Changing a nanobody against a winged helix protein

The target is the winged helix DNA-binding protein from Sulfolobus tengchongensis: MSFVLSEHAKRKVLTEVQERVLLVLSDEFLTVTQVIDLTKTNSSAVLKAINELKEMGLIEEEREKEFPRRRFVKLTEKGKIVAQYLKEIDKILNEQS

The starting binder is a nanobody, numbered sequentially along its chain: QVQLQESGGGLVQAGGSLRLSCAASGSSIYFRTMGWYRQAPGKQRELLASISGGRSPKYADSVKDRFTISRDNAKNTVYLQINSLKPEDTAVYYCNSRILTGIGTYENYWGQGTQVTVSS

Folding the sequences together gives this model.
Amino acid sequence: MSFVLSEHAKRKVLTEVQERVLLVLSDEFLTVTQVIDLTKTNSSAVLKAINELKEMGLIEEEREKEFPRRRFVKLTEKGKIVAQYLKEIDKILNEQS
Amino acid sequence: QVQLQESGGGLVQAGGSLRLSCAASGSSIYFRTMGWYRQAPGKQRELLASISGGRSPKYADSVKDRFTISRDNAKNTVYLQINSLKPEDTAVYYCNSRILTGIGTYENYWGQGTQVTVSS
């Protein structure tokens, strides 16, 4: 009998910076600069998290076609679901006791 | 840096329909959340509908079965289809462009408004 007992226990783990990025985003576009400002986290860490979250399919990025050609990001449908669960976790953890 | 111009208002009988347009200039609406508000005399301006850059529409409960917001990014224009109009829908209708600047705060740009008058 071959059985994978721990597959659910080995779920992907989001970093703190990745979670902060997901929590400030929505289906509205923000610039990468706005995400850095809202997360209160250094730019290098946020840029790394954005790239990782894109690869996970949780956010998407589009660049303006015209000057200044800013990078814009928003949650994907999957990202919105994850962000909602993160909000519920935060709410429970911050309710005390 | 975005300028908004509403059009399509006018006088209409109750039960009728209008399509309001909001033409944007100076900047693309592609990444912006766009919205429609109205203000009747003596009342506060109220949000009717918004549509994100991701094209997710949201509606006030009072209008969700009668109003439809849409965007045409190629024409840099937002529309509000307003159906089954009632005299209480009489108001100045405003287009809005917003950019999120913090948790729960927005930078807003407004058009001049277009009058909708519904006769009984």
């Amino acid at each position: 009998m071959s059985f994978v007992l721990s597959e659910h226990a080995k779920r992907k783990v989001l970093t703190e910076v990745q979670e902060r990025v997901l929590l400030v985003l929505s289906d509205e576009f923000l610039t990468v600069t706005q995400v850095i400002d809202l997360t209160k986290t250094n730019s290098s860490a946020v840029l790394k998290a954005i790239n990782e979250l894109k690869e996970m399919g949780l956010i998407e990025e589009e660049r303006e076609k015209e000057f200044p050609r800013r990078r814009f990001v928003k949650l994907t449908e999957k990202g919105k679901i994850v962000a909602q669960y993160l909000k519920e976790i935060d709410k429970i953890l911050n309710e005390q006791s | 840096q975005v300028q908004l111009q509403e059009s399509g208002g006018g006088l209409v009988q109750a039960g009728g329909s209008l399509r309001l347009s909001c033409a944007a200039s100076g900047s693309s609406i592609y990444f912006r959340t766009m919205g429609w508000y109205r203000q009747a005399p003596g009342k506060q301006r109220e949000l009717l509908a918004s549509i994100s850059g991701g094209r997710s529409p949201k509606y006030a409960d009072s209008v969700k079965d009668r109003f439809t917001i849409s965007r045409d990014n190629a024409k840099n224009t937002v529309y509000l289809q307003i159906n089954s109009l009632k005299p209480e829908d009489t108001a100045v209708y405003y287009c809005n462009s917003r950019i999120l600047t913090g948790i729960g705060t927005y930078e807003n740009y407004w058009g001049q408004g277009t009058q909708v008058t519904v006769s009984s």

All structures and effects on binding here are computed estimates, and none has been tested by experiment.

Is the F31M/G53Y mutant a better binder than the starting design?

Prediction: No, a far poorer one. Binder Phe31, in CDR1, rests against target Phe29, Glu62, Glu64 and Phe72, while Gly53, in CDR2, grazes target Asp27 and Phe29. The mutant has no reliable modelled pose. Losing the ring at 31 or crowding position 53 could be responsible.

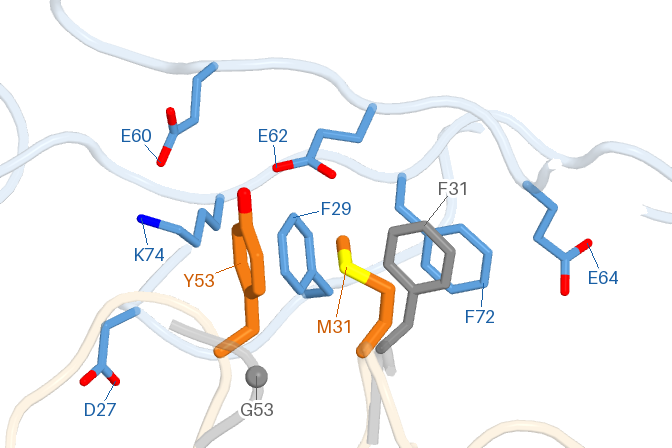
F31M/G53Y overlaid on the earlier pose, with old side chains gray, new ones orange and target residues, including Asp27, Phe29 and Phe72, blue. In every panel, a dashed line is a polar contact in that particular model; a bond that most other predictions lack is treated as absent in the text.

Is F31W/G54K a weaker or stronger partner for the target?

Prediction: Weaker, it appears. Tryptophan keeps binder position 31 aromatic but enlarges it, and lysine replaces a glycine lying close to target Asp27, Phe29 and Lys74. The pose is uncertain, so an oversized ring and repulsion from Lys74 are only possibilities.

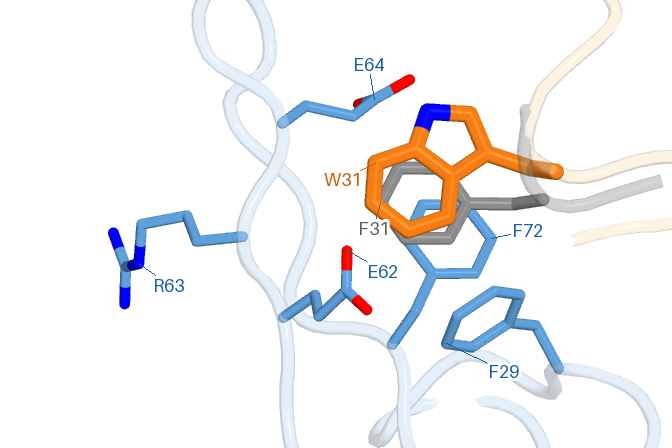
F31W among target Phe29, Glu62, Arg63, Glu64 and Phe72.

Does G53R/G54S help, hurt or make no difference?

Prediction: It hurts badly. Both binder glycines lightly touch target Asp27 and Phe29, and without them no convincing pose emerges. This turn of CDR2 may have little room for side chains, or may need backbone angles that glycine adopts easily.

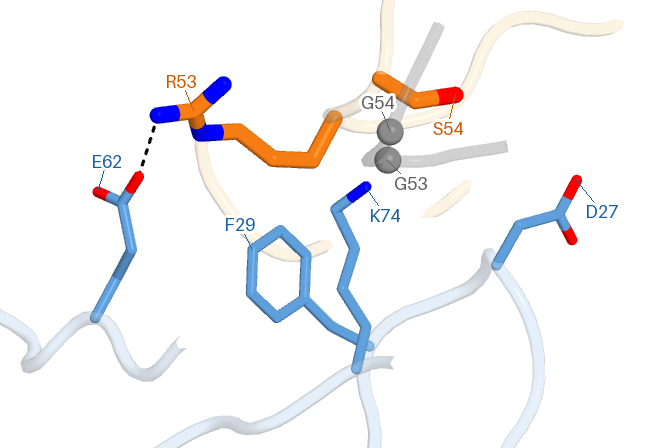
G53R/G54S beside target Asp27, Phe29, Glu62 and Lys74.

Suppose we are deciding whether to order R98S/Y106I. Does it bind better or worse than the best design so far?

Prediction: Worse; binding drops. Binder Arg98, in CDR3, forms a salt bridge with target Glu28, which binder Tyr106 just brushes. Serine cannot supply that positive charge, a plausible cause, although the changes come together and the mutant cannot be placed with confidence.

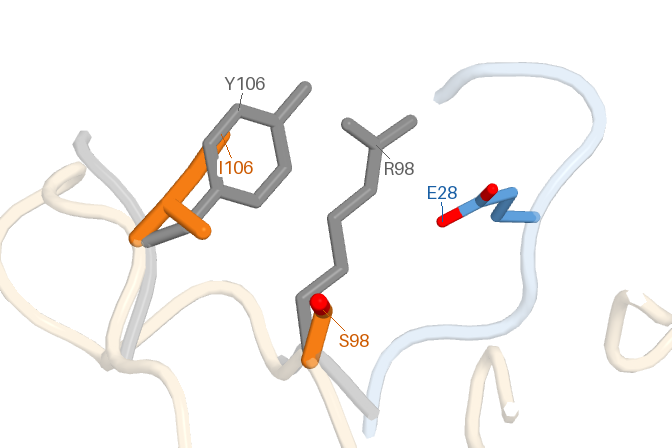
R98S/Y106I beside target Glu28.

Is L100S/T101V good or bad news for binding?

Prediction: Very good news. Binder Leu100 simply packs against target Leu30. Serine keeps that contact and adds hydrogen bonds to target Thr31, including its backbone, and Gln34. Binder Thr101 has no steady contact, and valine there only skims target Thr31 and Arg70. Elsewhere, binder Tyr30 gains packing against target Phe29, and binder Tyr106 against Leu30 and Gln34. A small hydroxyl side chain probably lets the loop seat more closely, though valine may contribute. Both changes are carried forward in the best design so far.

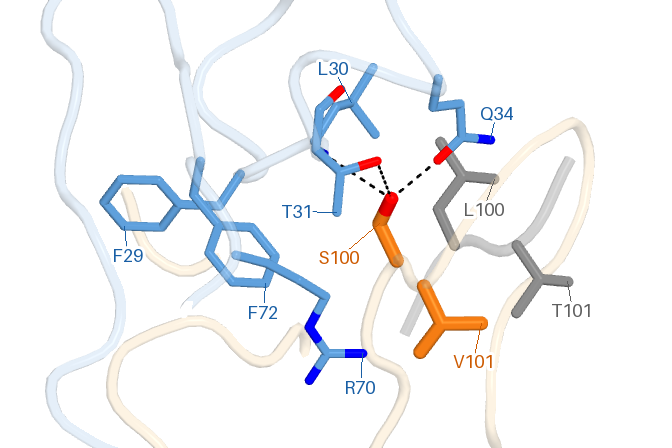
L100S/T101V near target Leu30, Thr31, Gln34 and Arg70, with the earlier binder overlaid on the mutant's pose.

Does T33E/Y106L make a better binder than the best design so far?

Prediction: No, a much poorer one. Binder Thr33 hydrogen-bonds to target Glu28, while binder Tyr106 lies against target Leu30 and Gln34 and hydrogen-bonds to the latter. Glutamate would bring like charges together, and leucine lacks tyrosine's ring and hydroxyl. Either could explain why no dependable pose is found.

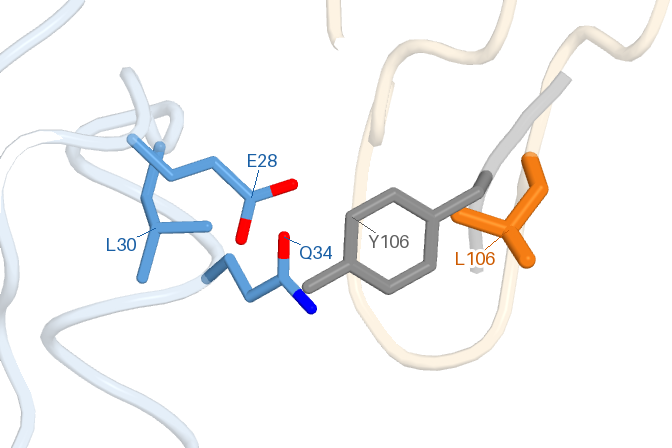
Y106L overlaid on the earlier pose, near target Glu28, Leu30 and Gln34.

Is the F31R/I103V mutant a weaker or stronger partner?

Prediction: Much weaker, it appears. Arginine might seem suited to target Glu62 and Glu64, but the binder's Phe31 also meets the rings of target Phe29 and Phe72, which may prefer a nonpolar neighbor. Valine shortens binder Ile103, which leans on target Thr33 and Asp37. The new contacts are uncertain, and the two effects cannot be separated.

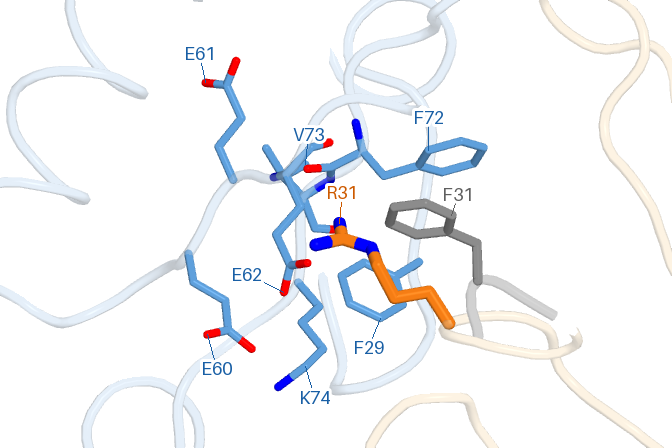
F31R overlaid on the earlier pose, near target Phe29, Glu62 and Phe72.

How would you rate F31T/S100Y: helpful, harmful or neutral?

Prediction: Very harmful. Threonine is probably too short to cover the target surface under binder Phe31, and tyrosine puts a large ring where binder Ser100 bonds to target Thr31 and Gln34. No trustworthy pose remains to show which matters more.

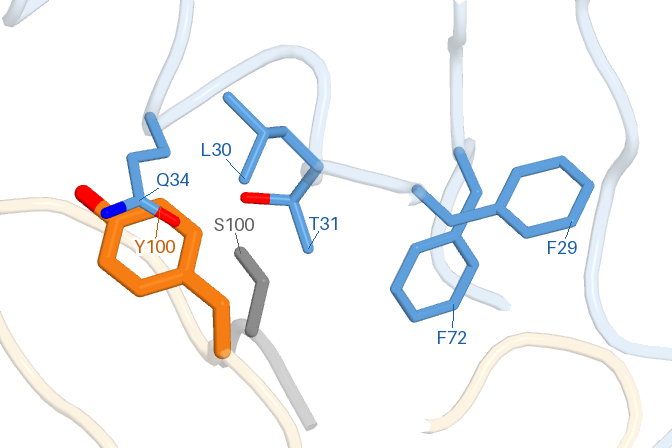
S100Y overlaid on the earlier pose, near target Leu30, Thr31 and Gln34.

Would R98M/S100V bind better or worse than the best design so far?

Prediction: Worse; binding drops sharply. Methionine cannot keep binder Arg98's salt bridge to target Glu28, and valine has no hydroxyl to offer target Thr31 or Gln34. The mutant's placement is unresolved, but the result suggests that roughly similar size cannot stand in for polar chemistry.

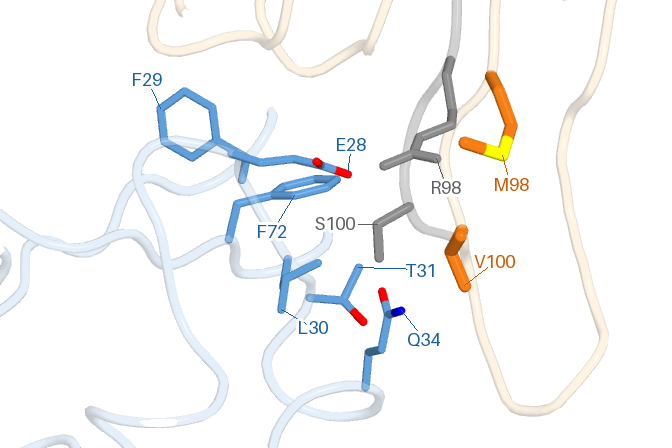
R98M/S100V with target Glu28, Leu30, Thr31 and Gln34.

Would I103R/T105G be good or bad news for the binder?

Prediction: Good news. Binder Ile103 packs against target Thr33 and Asp37, whereas arginine makes only glancing contact with these and Gln34, with no salt bridge evident. At binder position 105, threonine's faint touch on target Gln34 becomes a hydrogen bond from the glycine backbone. Removing that side chain may let the main chain approach, though neither change is tested alone. Both join the best design so far.

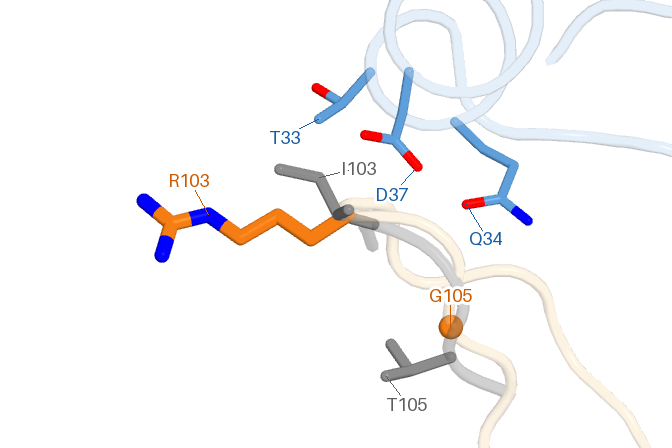
I103R/T105G beside target Thr33, Gln34 and Asp37.

Is the Y30S/G53T mutant a better binder than this updated design?

Prediction: No, it is far poorer. Binder Tyr30 sits against target Phe29 and Glu62 and hydrogen-bonds to the glutamate, a reach that serine probably lacks. Threonine also adds a branched side chain at binder Gly53, close to target Asp27 and Phe29. No clear binding arrangement results.

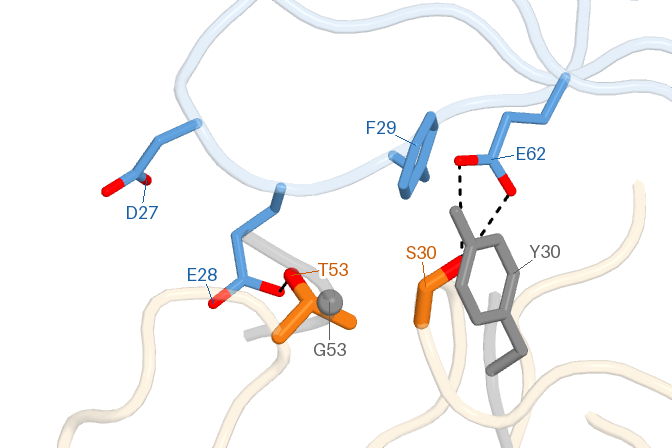
Y30S/G53T with target Asp27, Glu28, Phe29 and Glu62.

Does Y30D/F31K make a weaker or stronger partner for the target?

Prediction: Far weaker, it seems. The binder's Tyr30 and Phe31 together cover target Phe29, Glu62, Arg63, Glu64 and Phe72. Both rings give way to charged groups, and the pose becomes doubtful. Lost packing is a likely cause, and aspartate may also repel target Glu62.

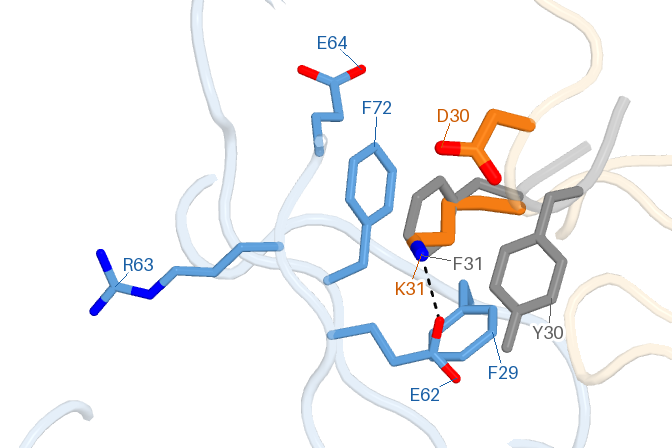
Y30D/F31K among target Phe29, Glu62, Glu64 and Phe72.

What about Y30I/F31K: does it help, hurt or do neither?

Prediction: It hurts greatly. Binder position 30 is now nonpolar, yet there is still no reliable pose, so aspartate's charge is unlikely to be the whole explanation for the previous mutant. Both share Lys31, and both remove the binder's rings from target Phe29 and Glu62.

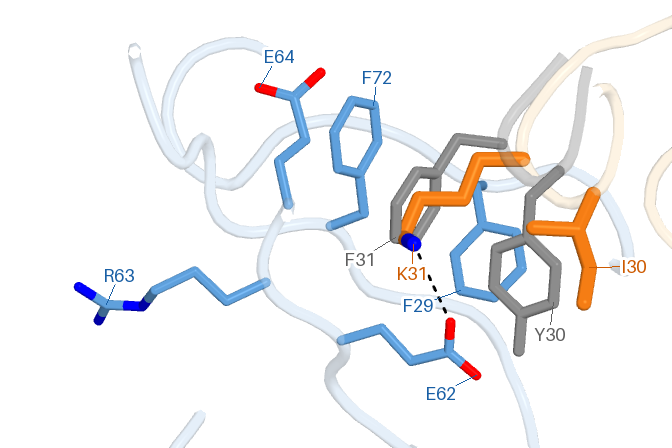
Y30I/F31K among target Phe29, Glu62, Glu64 and Phe72.

If we order G54N/S56Y, should we expect better or worse binding?

Prediction: Worse; binding falls. Binder Gly54 makes a backbone-to-backbone hydrogen bond with target Asp27, and binder Ser56 also bonds to that residue. Asn54 bonds to the Asp27 backbone and to target Lys74, packing against both, and binder Ser52 gains a bond to the same backbone. Tyr56, however, merely rests on Asp27. The added contacts do not explain the decline; losing the serine's bond or glycine's flexibility may outweigh them.

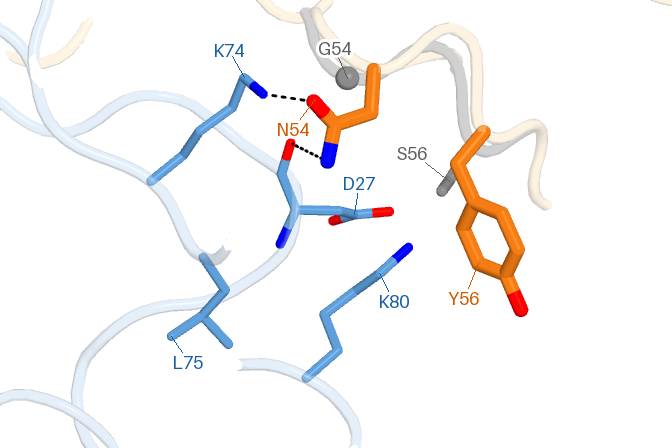
G54N/S56Y near target Asp27, Lys74 and Lys80.

Is G102D/G105D good or bad news for binding?

Prediction: Neither; it is about the same. Binder Gly102 brushes target Thr31, Thr33 and Gln34, whereas Asp102 packs against the positively charged target Arg70. Binder Thr33 also gains packing on target Glu28. Asp105, though, gives up the backbone hydrogen bond to target Gln34. Gains and losses may cancel, and these changes are not kept.

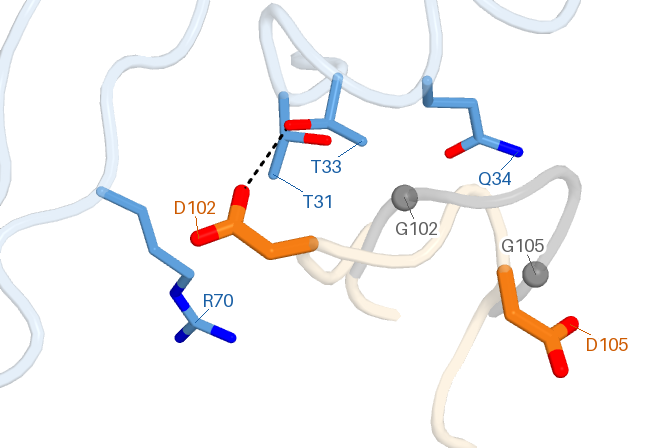
G102D/G105D with target Thr31, Thr33, Gln34 and Arg70.

Is V101W/R103L a better binder than the best design so far?

Prediction: No, a far poorer one. Binder Val101 hardly meets target Thr31 and Arg70, and binder Arg103 is equally loose against Thr33, Gln34 and Asp37, so lost contacts explain little. Tryptophan's bulk or the missing charge might disturb the loop, but without a credible pose this is conjecture.

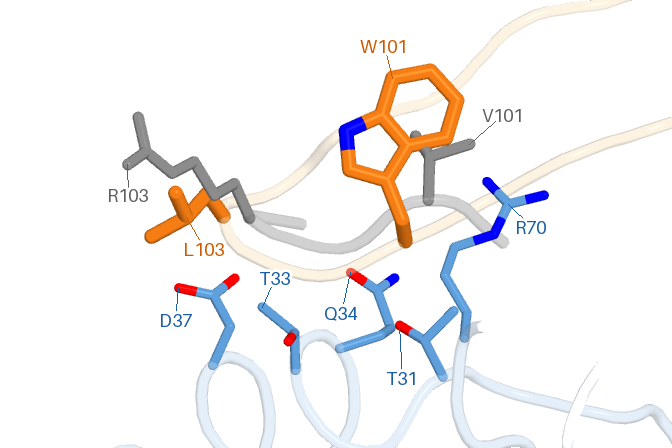
V101W/R103L overlaid on the earlier pose, near target Thr31, Asp37 and Arg70.

Is G54L/S56R a weaker or stronger partner for the target?

Prediction: Weaker, it appears. Binder Leu54 packs against target Asp27, Glu28, Phe29 and Lys74, and binder Tyr106 gains contact with Glu28. But the hydrogen bonds from binder positions 54 and 56 to Asp27 disappear, and binder Ser52 trades its bond and packing there for a bond to the backbone. Arg56 rests on Asp27 with its positive charge near target Lys80. Extra packing apparently cannot repay the lost bonds and possible repulsion.

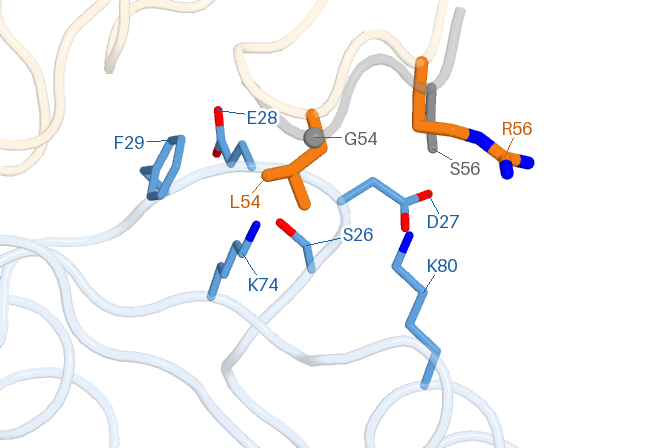
G54L/S56R near target Asp27, Phe29, Lys74 and Lys80.

How does F31Y/S100P rate: helpful, harmful or neutral?

Prediction: Very harmful. Binder Tyr31 keeps most of phenylalanine's packing and adds a hydrogen bond to target Glu62. Binder Pro100 touches target Leu30 and Phe72 but loses serine's bonds to Thr31. Binder Thr33 also loses its bond to target Glu28, and binder Tyr106 its packing on Leu30. Proline, rigid and unable to donate hydrogen bonds, seems the likelier cause, although tyrosine is not tested separately.

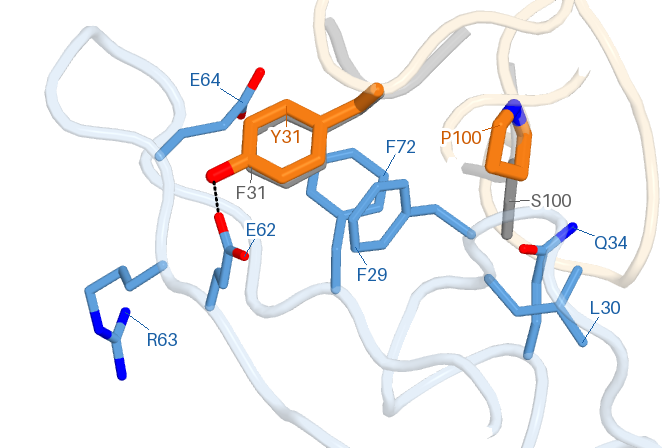
F31Y/S100P with target Phe29, Leu30, Glu62 and Phe72.

The best design overall carries L100S/T101V/I103R/T105G, has a confidently modelled interface and is predicted to bind far better than the start: QVQLQESGGGLVQAGGSLRLSCAASGSSIYFRTMGWYRQAPGKQRELLASISGGRSPKYADSVKDRFTISRDNAKNTVYLQINSLKPEDTAVYYCNSRISVGRGGYENYWGQGTQVTVSS

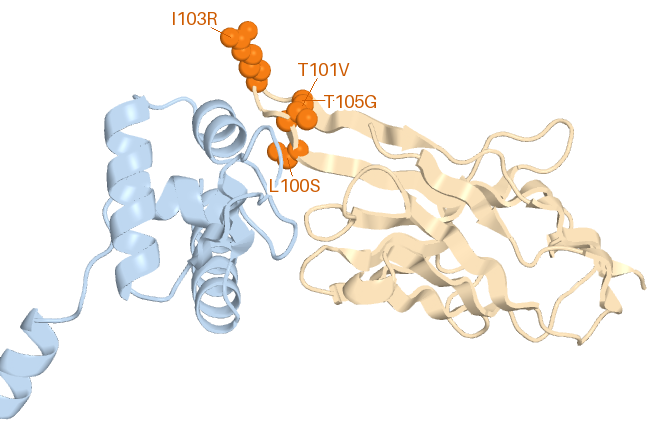
The whole final complex, with the target pale blue, the binder pale orange and side chains that differ from the start as orange spheres.

What, then, does this target want from a binder? Since the changes come in pairs, preferences at single positions are inferences. In CDR1, the predictions favor the aromatic Tyr30 and Phe31 over the target surface around Phe29, Glu62 and Phe72. They also favor giving target Glu28 a neutral hydrogen-bond partner at binder Thr33 and a positive charge at binder Arg98. In CDR2, they favor small residues, with Ser52, Ser56 and the Gly54 backbone bonding to target Asp27, and Gly53 left without a side chain.

In CDR3, the predictions favor a small hydroxyl side chain, Ser100, against target Leu30 and Thr31, with binder Ile99 packing on target Phe72 and binder Tyr106 on Leu30. The backbones of binder Gly104 and Gly105 bond to target Asp37 and Gln34, respectively, although aspartates at binder positions 102 and 105 are tolerated together. The predictions argue against replacing the CDR1 rings, adding bulk to CDR2, removing the charge at 98, or trading Ser100's hydrogen bonds for a larger or nonpolar side chain.